The target is a GTP cyclohydrolase II domain-containing protein from Moraxellaceae.

Target sequence: MTSPLVFRMAEGNLQTEFGKLKVTIYNDGQVEATVLQTLELNNTRPVHLRIQSTCITGHYFNSTECSCKEDSDSFQNYISANGNGLLILLNQEGRANGNVAHISSQKLKEDGATQDEAYLRLGFPKDSRDYSIVAKILANLGIKQCLLHSENERKLSTLQKHGISCITFKGK

Starting nanobody, numbered sequentially: QVQLQESGGGLVQPGGSLRLSCAASGSISSLRETGWYRQPPGKQREWVATILSSDAPIYADSVKGRFAISRDNAKNTVYLQMNDLKPEDTAVYYCNAMSKSSKSWGQGTQVTVSS

The two are predicted to dock like this:
């Protein structure tokens, strides 16, 4: 038995320093995603894809501990110049463990723990992220092939399990 | 912007082969992707093949097994080897290149496959 996989809740255009992009809100009944895309998508060739987690410390507080903002800006610049791109923003702060876990982990990492060790010591999974809504969004858009701007195995395996052909796209 | 110049097009019989070249005005090693598109008579431009900066090639289904894309970074040139050509491959073939912040197109080269 199959229910609707994902609902398109809202859409509009967004003026950015890189140009005009389309913004769409998707919801699968459990997870909300914000999608930023080029005004046109061409599904007859692979689509450039970035899957981004929300990152308050990187995007709003200028943390130097991650490259989230730089990576997002580079991707938006690339797709605005070259076309055929999609950025999917998921509310998965702290590897989906939340901001309390993320901020609490900072002291443990200063004391030598890895990020994995820090979450485990705090009583959280190493990584709670679920990327299944991404595959649902791609299916809704008719996208079967992606150039994924990530080497994350969990992202790749999730997309491949849902029949999305993915190739890692390197470089900034 | 990188400037691109195609060459190697022409008239060929069905089953024949051609090699297209795309010479770039600058280094292609910094290009994120380069590739080939084609515009058949009376149709919209369609994607043919892409080679990534990693040298991984990707092909449209209609040309897999017959076409091969490659590049020579020392010569700043991308190639499209077209084998077992069919009348439906008749088109103007365009090279393109994508950097971090820009996209360039060549002027196109005509390929005609006709008996």
């Amino acid at each position: 038995m199959t229910s609707p996989l994902v609902f398109r809740m809202a859409e509009g255009n967004l003026q950015t320093e890189f140009g005009k992009l389309k913004v769409t809100i998707y919801n699968d009944g459990q997870v909300e995603a914000t999608v930023l895309q080029t005004l046109e998508l061409n599904n007859t060739r692979p689509v450039h894809l970035r899957i981004q987690s929300t990152c308050i410390t990187g995007h709003y507080f200028n943390s130097t501990e991650c490259s989230c903002k730089e990576d997002s800006d580079s991707f938006q610049n690339y797709i605005s110049a070259n076309g055929n791109g999609l950025l999917i923003l998921l509310n998965q702060e702290g590897r989906a463990n939340g901001n309390v876990a993320h901020i609490s982990s900072q002291k443990l990492k200063e004391d030598g723990a890895t990020q994995d060790e820090a979450y485990l010591r705090l009583g959280f999974p190493k990584d709670s992220r679920d990327y299944s809504i991404v595959a649902k969004i791609l299916a809704n858009l008719g996208i079967k092939q992606c150039l994924l701007h990530s080497e994350n195995e969990r992202k790749l395996s999730t997309l491949q399990k849902h029949g999305i052909s993915c190739i890692t796209f390197k470089g900034k | 912007q990188v400037q691109l110049q195609e060459s190697g097009g022409g008239l060929v019989q069905p089953g024949g082969s051609l090699r297209l070249s795309c010479a770039a005005s600058g280094s292609i090693s910094s290009l994120r992707e380069t590739g080939w598109y084609r515009q058949p008579p009376g149709k919209q431009r369609e994607w043919v093949a892409t080679i990534l900066s990693s040298d991984a090639p990707i092909y449209a289904d209609s040309v897999k097994g017959r076409f091969a894309i490659s590049r020579d970074n020392a010569k700043n040139t991308v190639y499209l080897q077209m084998n077992d050509l069919k009348p439906e491959d008749t088109a103007v073939y365009y090279c393109n290149a994508m950097s971090k912040s820009s996209k360039s197109w060549g002027q196109g080269t005509q390929v005609t496959v006709s008996s």

All structures and binding outcomes here are computed predictions, not measurements.

What does K103R, in the binder's CDR3, do to the starting design?

Result: Predicted affinity decreases sharply. K103 lies against target N82 and hydrogen-bonds to its backbone, whereas the arginine variant cannot be placed reliably. Arginine keeps the charge, so its bulkier tip may be the difficulty. The starting design stays.

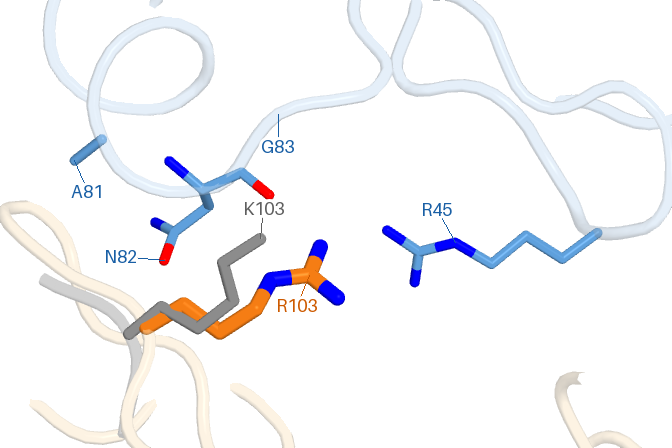
K103R overlaid on the earlier pose near target R45, A81, N82 and G83, with the old side chain gray, the new one orange and the target's residues blue. These views use one predicted model apiece and draw its polar contacts as dashes; some don't hold up in repeat predictions, and the text doesn't count them.

How does S101N, in the same loop, compare with the starting design?

Result: Predicted affinity is essentially unchanged. Serine and asparagine both only graze target N77 and A81, so the longer polar side chain finds no new partner. It is not kept.

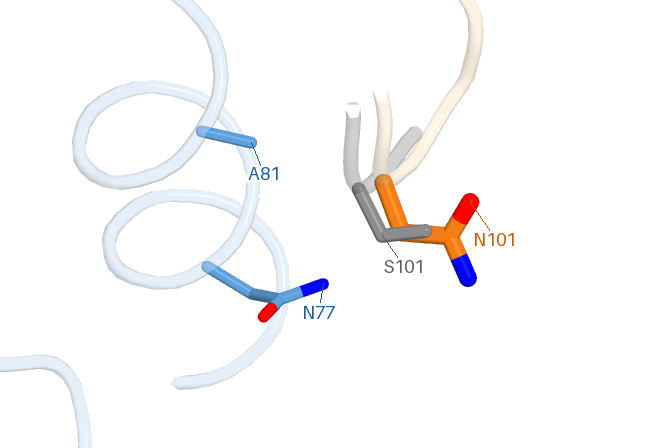
S101N beside target N77 and A81.

What happens with S102K, one position along?

Result: The variant is far less likely to bind, by the model, and is dropped. S102 brushes the target's helix at A81 and N82, while lysine leaves the binding pose uncertain. Such slight contacts do not explain the loss, though another positive charge between binder K100 and K103 may be unfavorable.

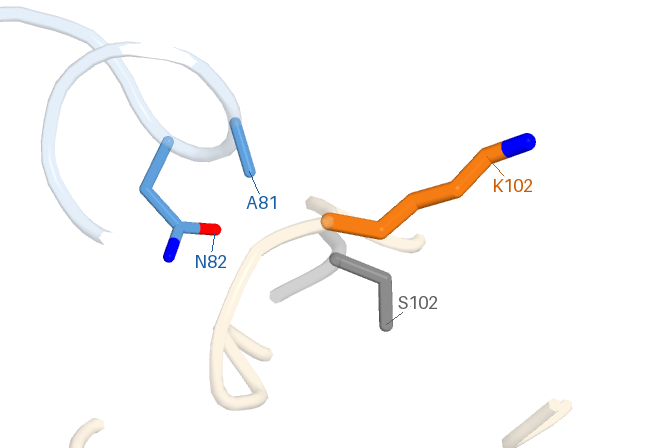
S102K overlaid on the earlier pose near target A81 and N82.

What follows from S54D in CDR2?

Result: This replacement is predicted to stabilize the complex. Serine has no lasting contact with the target, but aspartate forms a salt bridge with target loop residue K170, the likely source of the gain. Binder I58 also comes to rest against target L147. The variant becomes the best design so far.

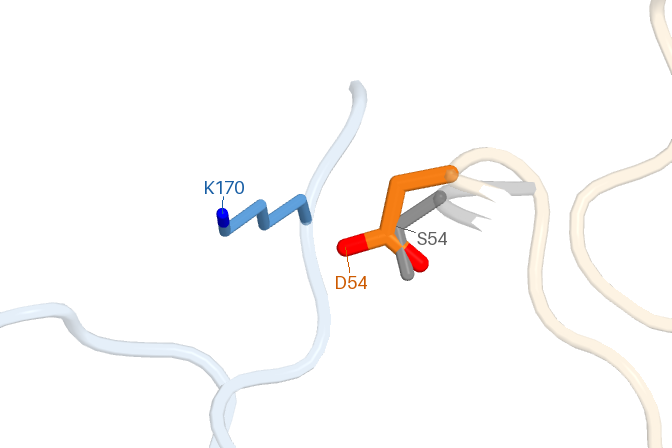
S54D with target K170.

With D54 in place, how does S102R fare in CDR3?

Result: It is far inferior by the score and is set aside. Serine's light touch on target A81 and N82 gives way to an unresolved pose. As with lysine, this version of the loop seems to accommodate a long, positive side chain poorly.

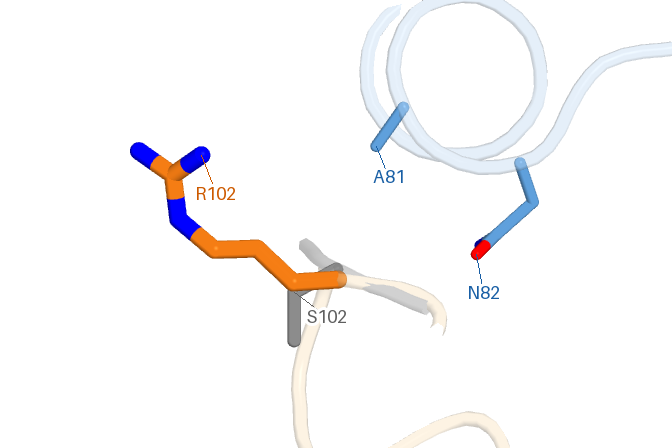
S102R overlaid on the earlier pose near target A81 and N82.

What is the effect of I58M in CDR2?

Result: Predicted affinity increases. Isoleucine sits against target P46, L147 and I167, a hydrophobic patch formed by a loop and strands. Methionine keeps all three contacts and reaches C146, probably because its flexible, unbranched chain follows the surface better. Elsewhere, binder W47 meets target Q145, binder L52 meets target I167, and binder R32 hydrogen-bonds to the backbone of target K172. M58 joins D54 in the best design so far.

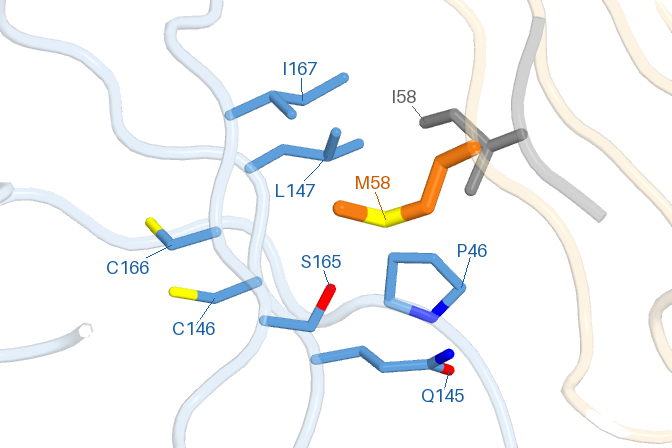
I58M among target P46, C146, L147 and I167.

How does the CDR3 pair K100E+K103P perform?

Result: The variant is more likely to bind, by the model. K100 only skims target N77, Y78, N82 and K172, whereas E100 makes a backbone hydrogen bond with N77. P103 gives up lysine's hydrogen bond to target N82 and just brushes A81 and N82. Binder R32 also loses its contacts with target Y78 and K172.

A less positive loop, or one stiffened by proline, may outweigh these losses, but this round cannot credit either replacement alone. Both are carried forward.

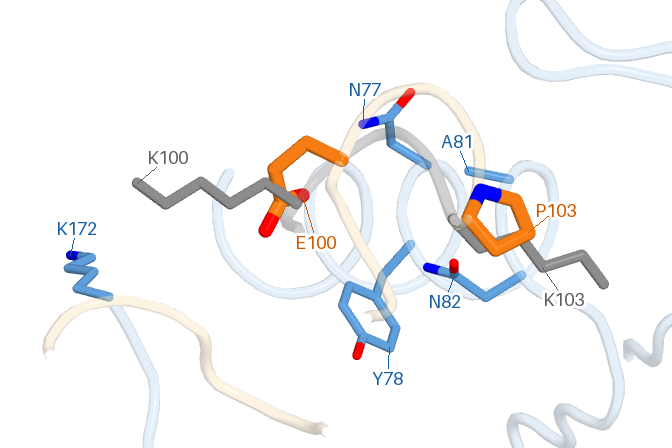
K100E+K103P near target N77, Y78, A81, N82 and K172.

What about E33D+S102V, in CDR1 and CDR3?

Result: The pair is predicted to destabilize the complex severely, and neither is kept. Beforehand, E33 hydrogen-bonds to target H48 and Y78 and lies against F169, while S102 hardly meets target A81. Afterward, no dependable pose emerges. Aspartate is one carbon shorter than glutamate and may fall short of those partners, although valine could also be responsible.

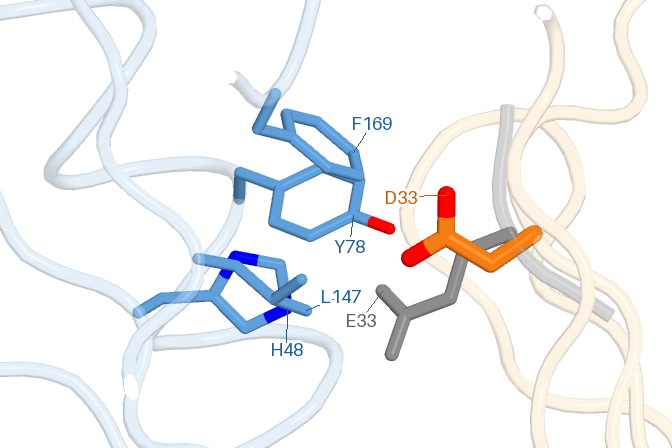
E33D overlaid on the earlier pose near target H48, Y78, L147 and F169.

Does P57M, in CDR2, alter the prediction?

Result: It is about level with the best design so far by the score, and is not adopted. Both proline and methionine make only glancing contact with target I167. A longer hydrophobic side chain apparently finds little to cover here.

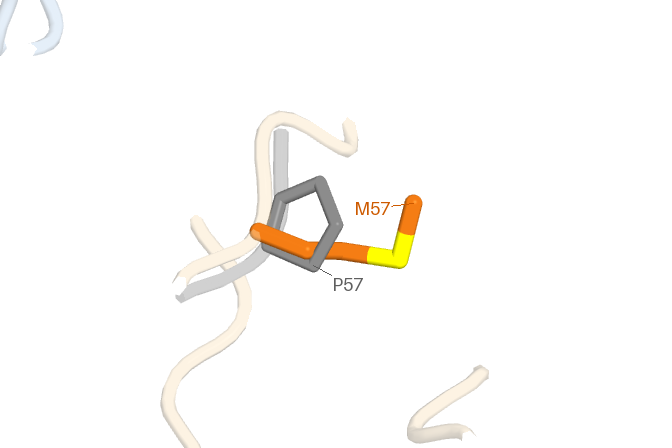
P57M, with no target residue close enough to be drawn.

How does the design respond to S99R in CDR3?

Result: Predicted affinity decreases. S99 makes a backbone hydrogen bond with target N82, while R99 has no steady partner. Binder M98 gains contact with target Y78 and A81, and binder R32 with target K172, without making up the difference. The large side chain may shift the loop out of hydrogen-bonding position. Serine stays.

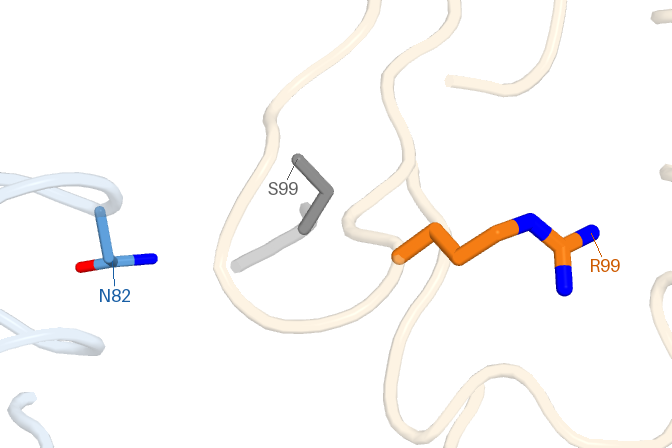
S99R near target N82.

What does L52F do in CDR2?

Result: By the model, the variant is much less likely to bind. Phenylalanine touches the same target residues as leucine, L147, I167 and F169. However, binder M58 loses target L147, and binder W47 loses target Q145. The rigid ring probably takes too much room and disturbs its neighbors' fit, so leucine is retained.

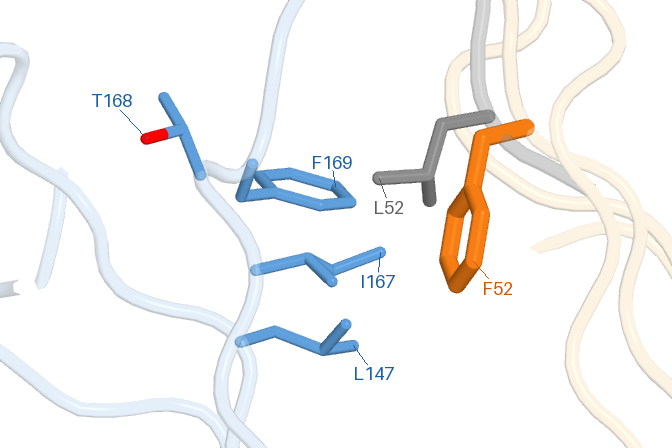
L52F against target L147, I167 and F169.

How does R32Y+M58L, in CDR1 and CDR2, compare?

Result: The combination is inferior by the score and is discarded. R32 rests on target F169 and G171 and hydrogen-bonds to the backbone of K170. Tyrosine adds contact with target Y78 and K172 but lacks that bond. At binder position 58, leucine keeps target P46 and I167 but trades L147 for the more polar Q145 and S165. Either loss could account for the decline.

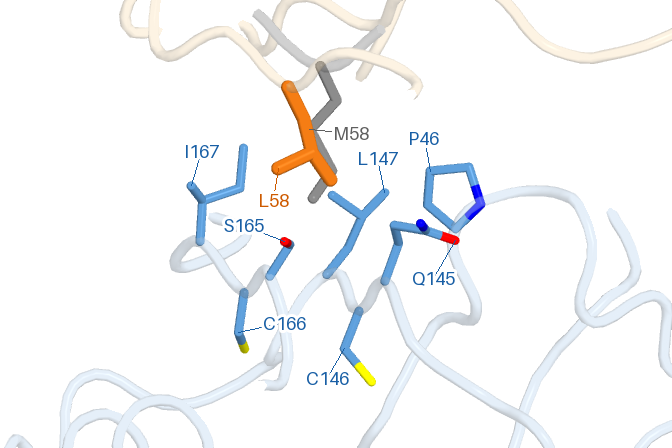
M58L among target P46, Q145, L147, S165 and I167.

What does S102R do now that the binder carries M58, E100 and P103?

Result: Predicted affinity hardly moves, and serine stays. Serine grazes target A81, and arginine grazes A81 and N82. The same replacement caused a large predicted loss earlier, so its effect depends on the surrounding sequence. Removing the two nearby lysines may have made the extra charge tolerable.

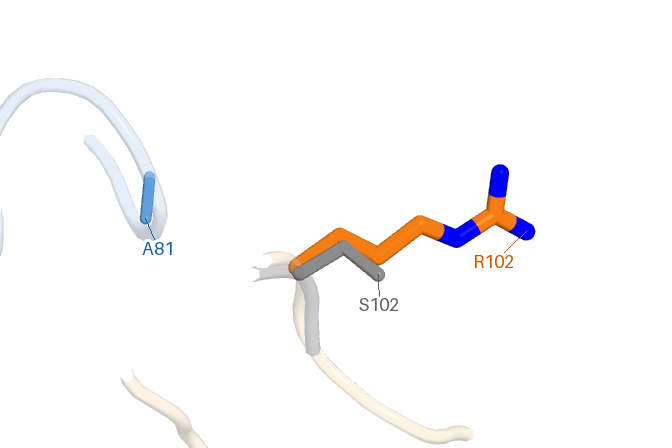
S102R beside target A81.

And the opposite charge, S102E?

Result: The variant is about as likely to bind as the best design so far, by the model, and is not kept. Glutamate lacks even serine's faint contact with target A81. In this version of CDR3, neither charge finds a useful partner from this position.

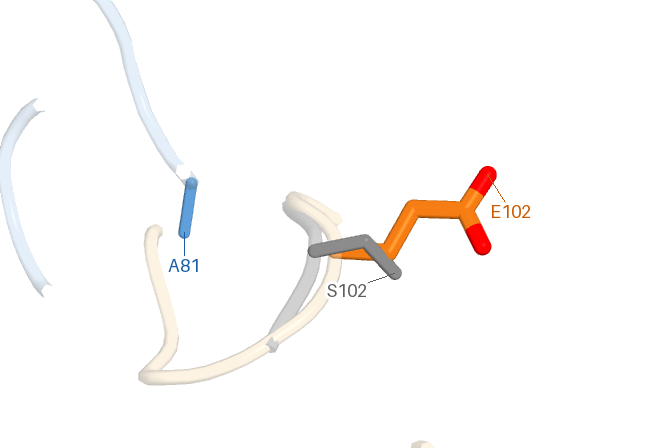
S102E near target A81.

What comes of M58Q in CDR2?

Result: It is predicted to destabilize the complex greatly, so methionine stays. Glutamine still touches target P46 and I167 but loses L147. Although it resembles methionine in length, its polar amide is probably a poor match for this hydrophobic patch.

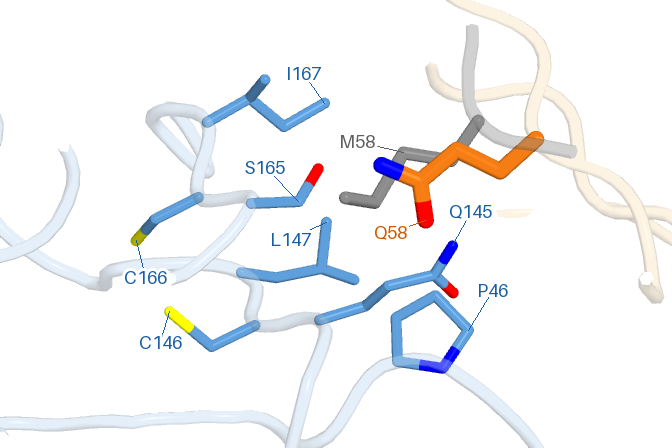
M58Q among target P46, L147 and I167.

The best design overall carries S54D+I58M+K100E+K103P. It is far superior to the start by the score, and its interface is modelled with confidence.

Final sequence: QVQLQESGGGLVQPGGSLRLSCAASGSISSLRETGWYRQPPGKQREWVATILSDDAPMYADSVKGRFAISRDNAKNTVYLQMNDLKPEDTAVYYCNAMSESSPSWGQGTQVTVSS

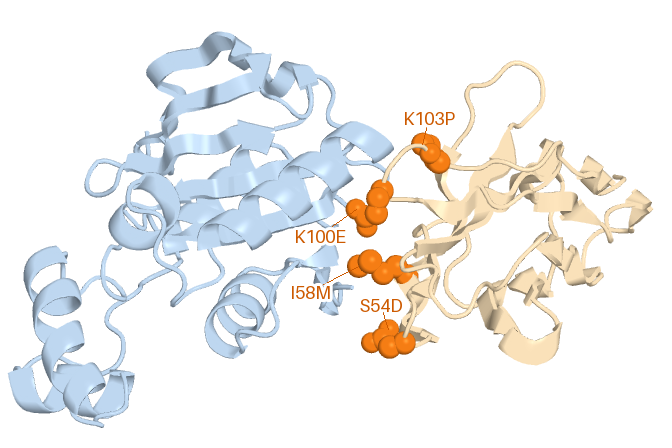
The whole final complex, with the target pale blue, the binder pale orange and the side chains that differ from the start as orange spheres.

For this target, the predictions favor well-fitted hydrophobic side chains over P46, L147, I167 and F169: leucine at binder position 52 and methionine at 58. Beside them, binder framework residues Y37 and W47 cover target R45, with Y37 hydrogen-bonding to it and W47 extending to P46 and Q145.

Polar contacts surround this patch. Binder E33 reaches target H48 and Y78, and binder R32 bonds to the backbone of target K170. Backbone hydrogen bonds link binder Y59, S99 and E100 to target Q145, N82 and N77, respectively. Aspartate is favored at binder position 54, although its salt bridge to target K170 is not among the final model's main contacts. In CDR3, the predictions favor a small serine at 99 and the E100 and P103 pair, while the replacements tried at binder positions 57, 101 and 102 offer no gain.

The predictions argue against an aromatic ring at binder position 52, a polar amide at 58, and arginine at 99 or 103. They also disfavor a positive residue at 102 while both neighboring lysines remain. Shortening E33 and replacing R32 call for caution, though each was tested only alongside another replacement.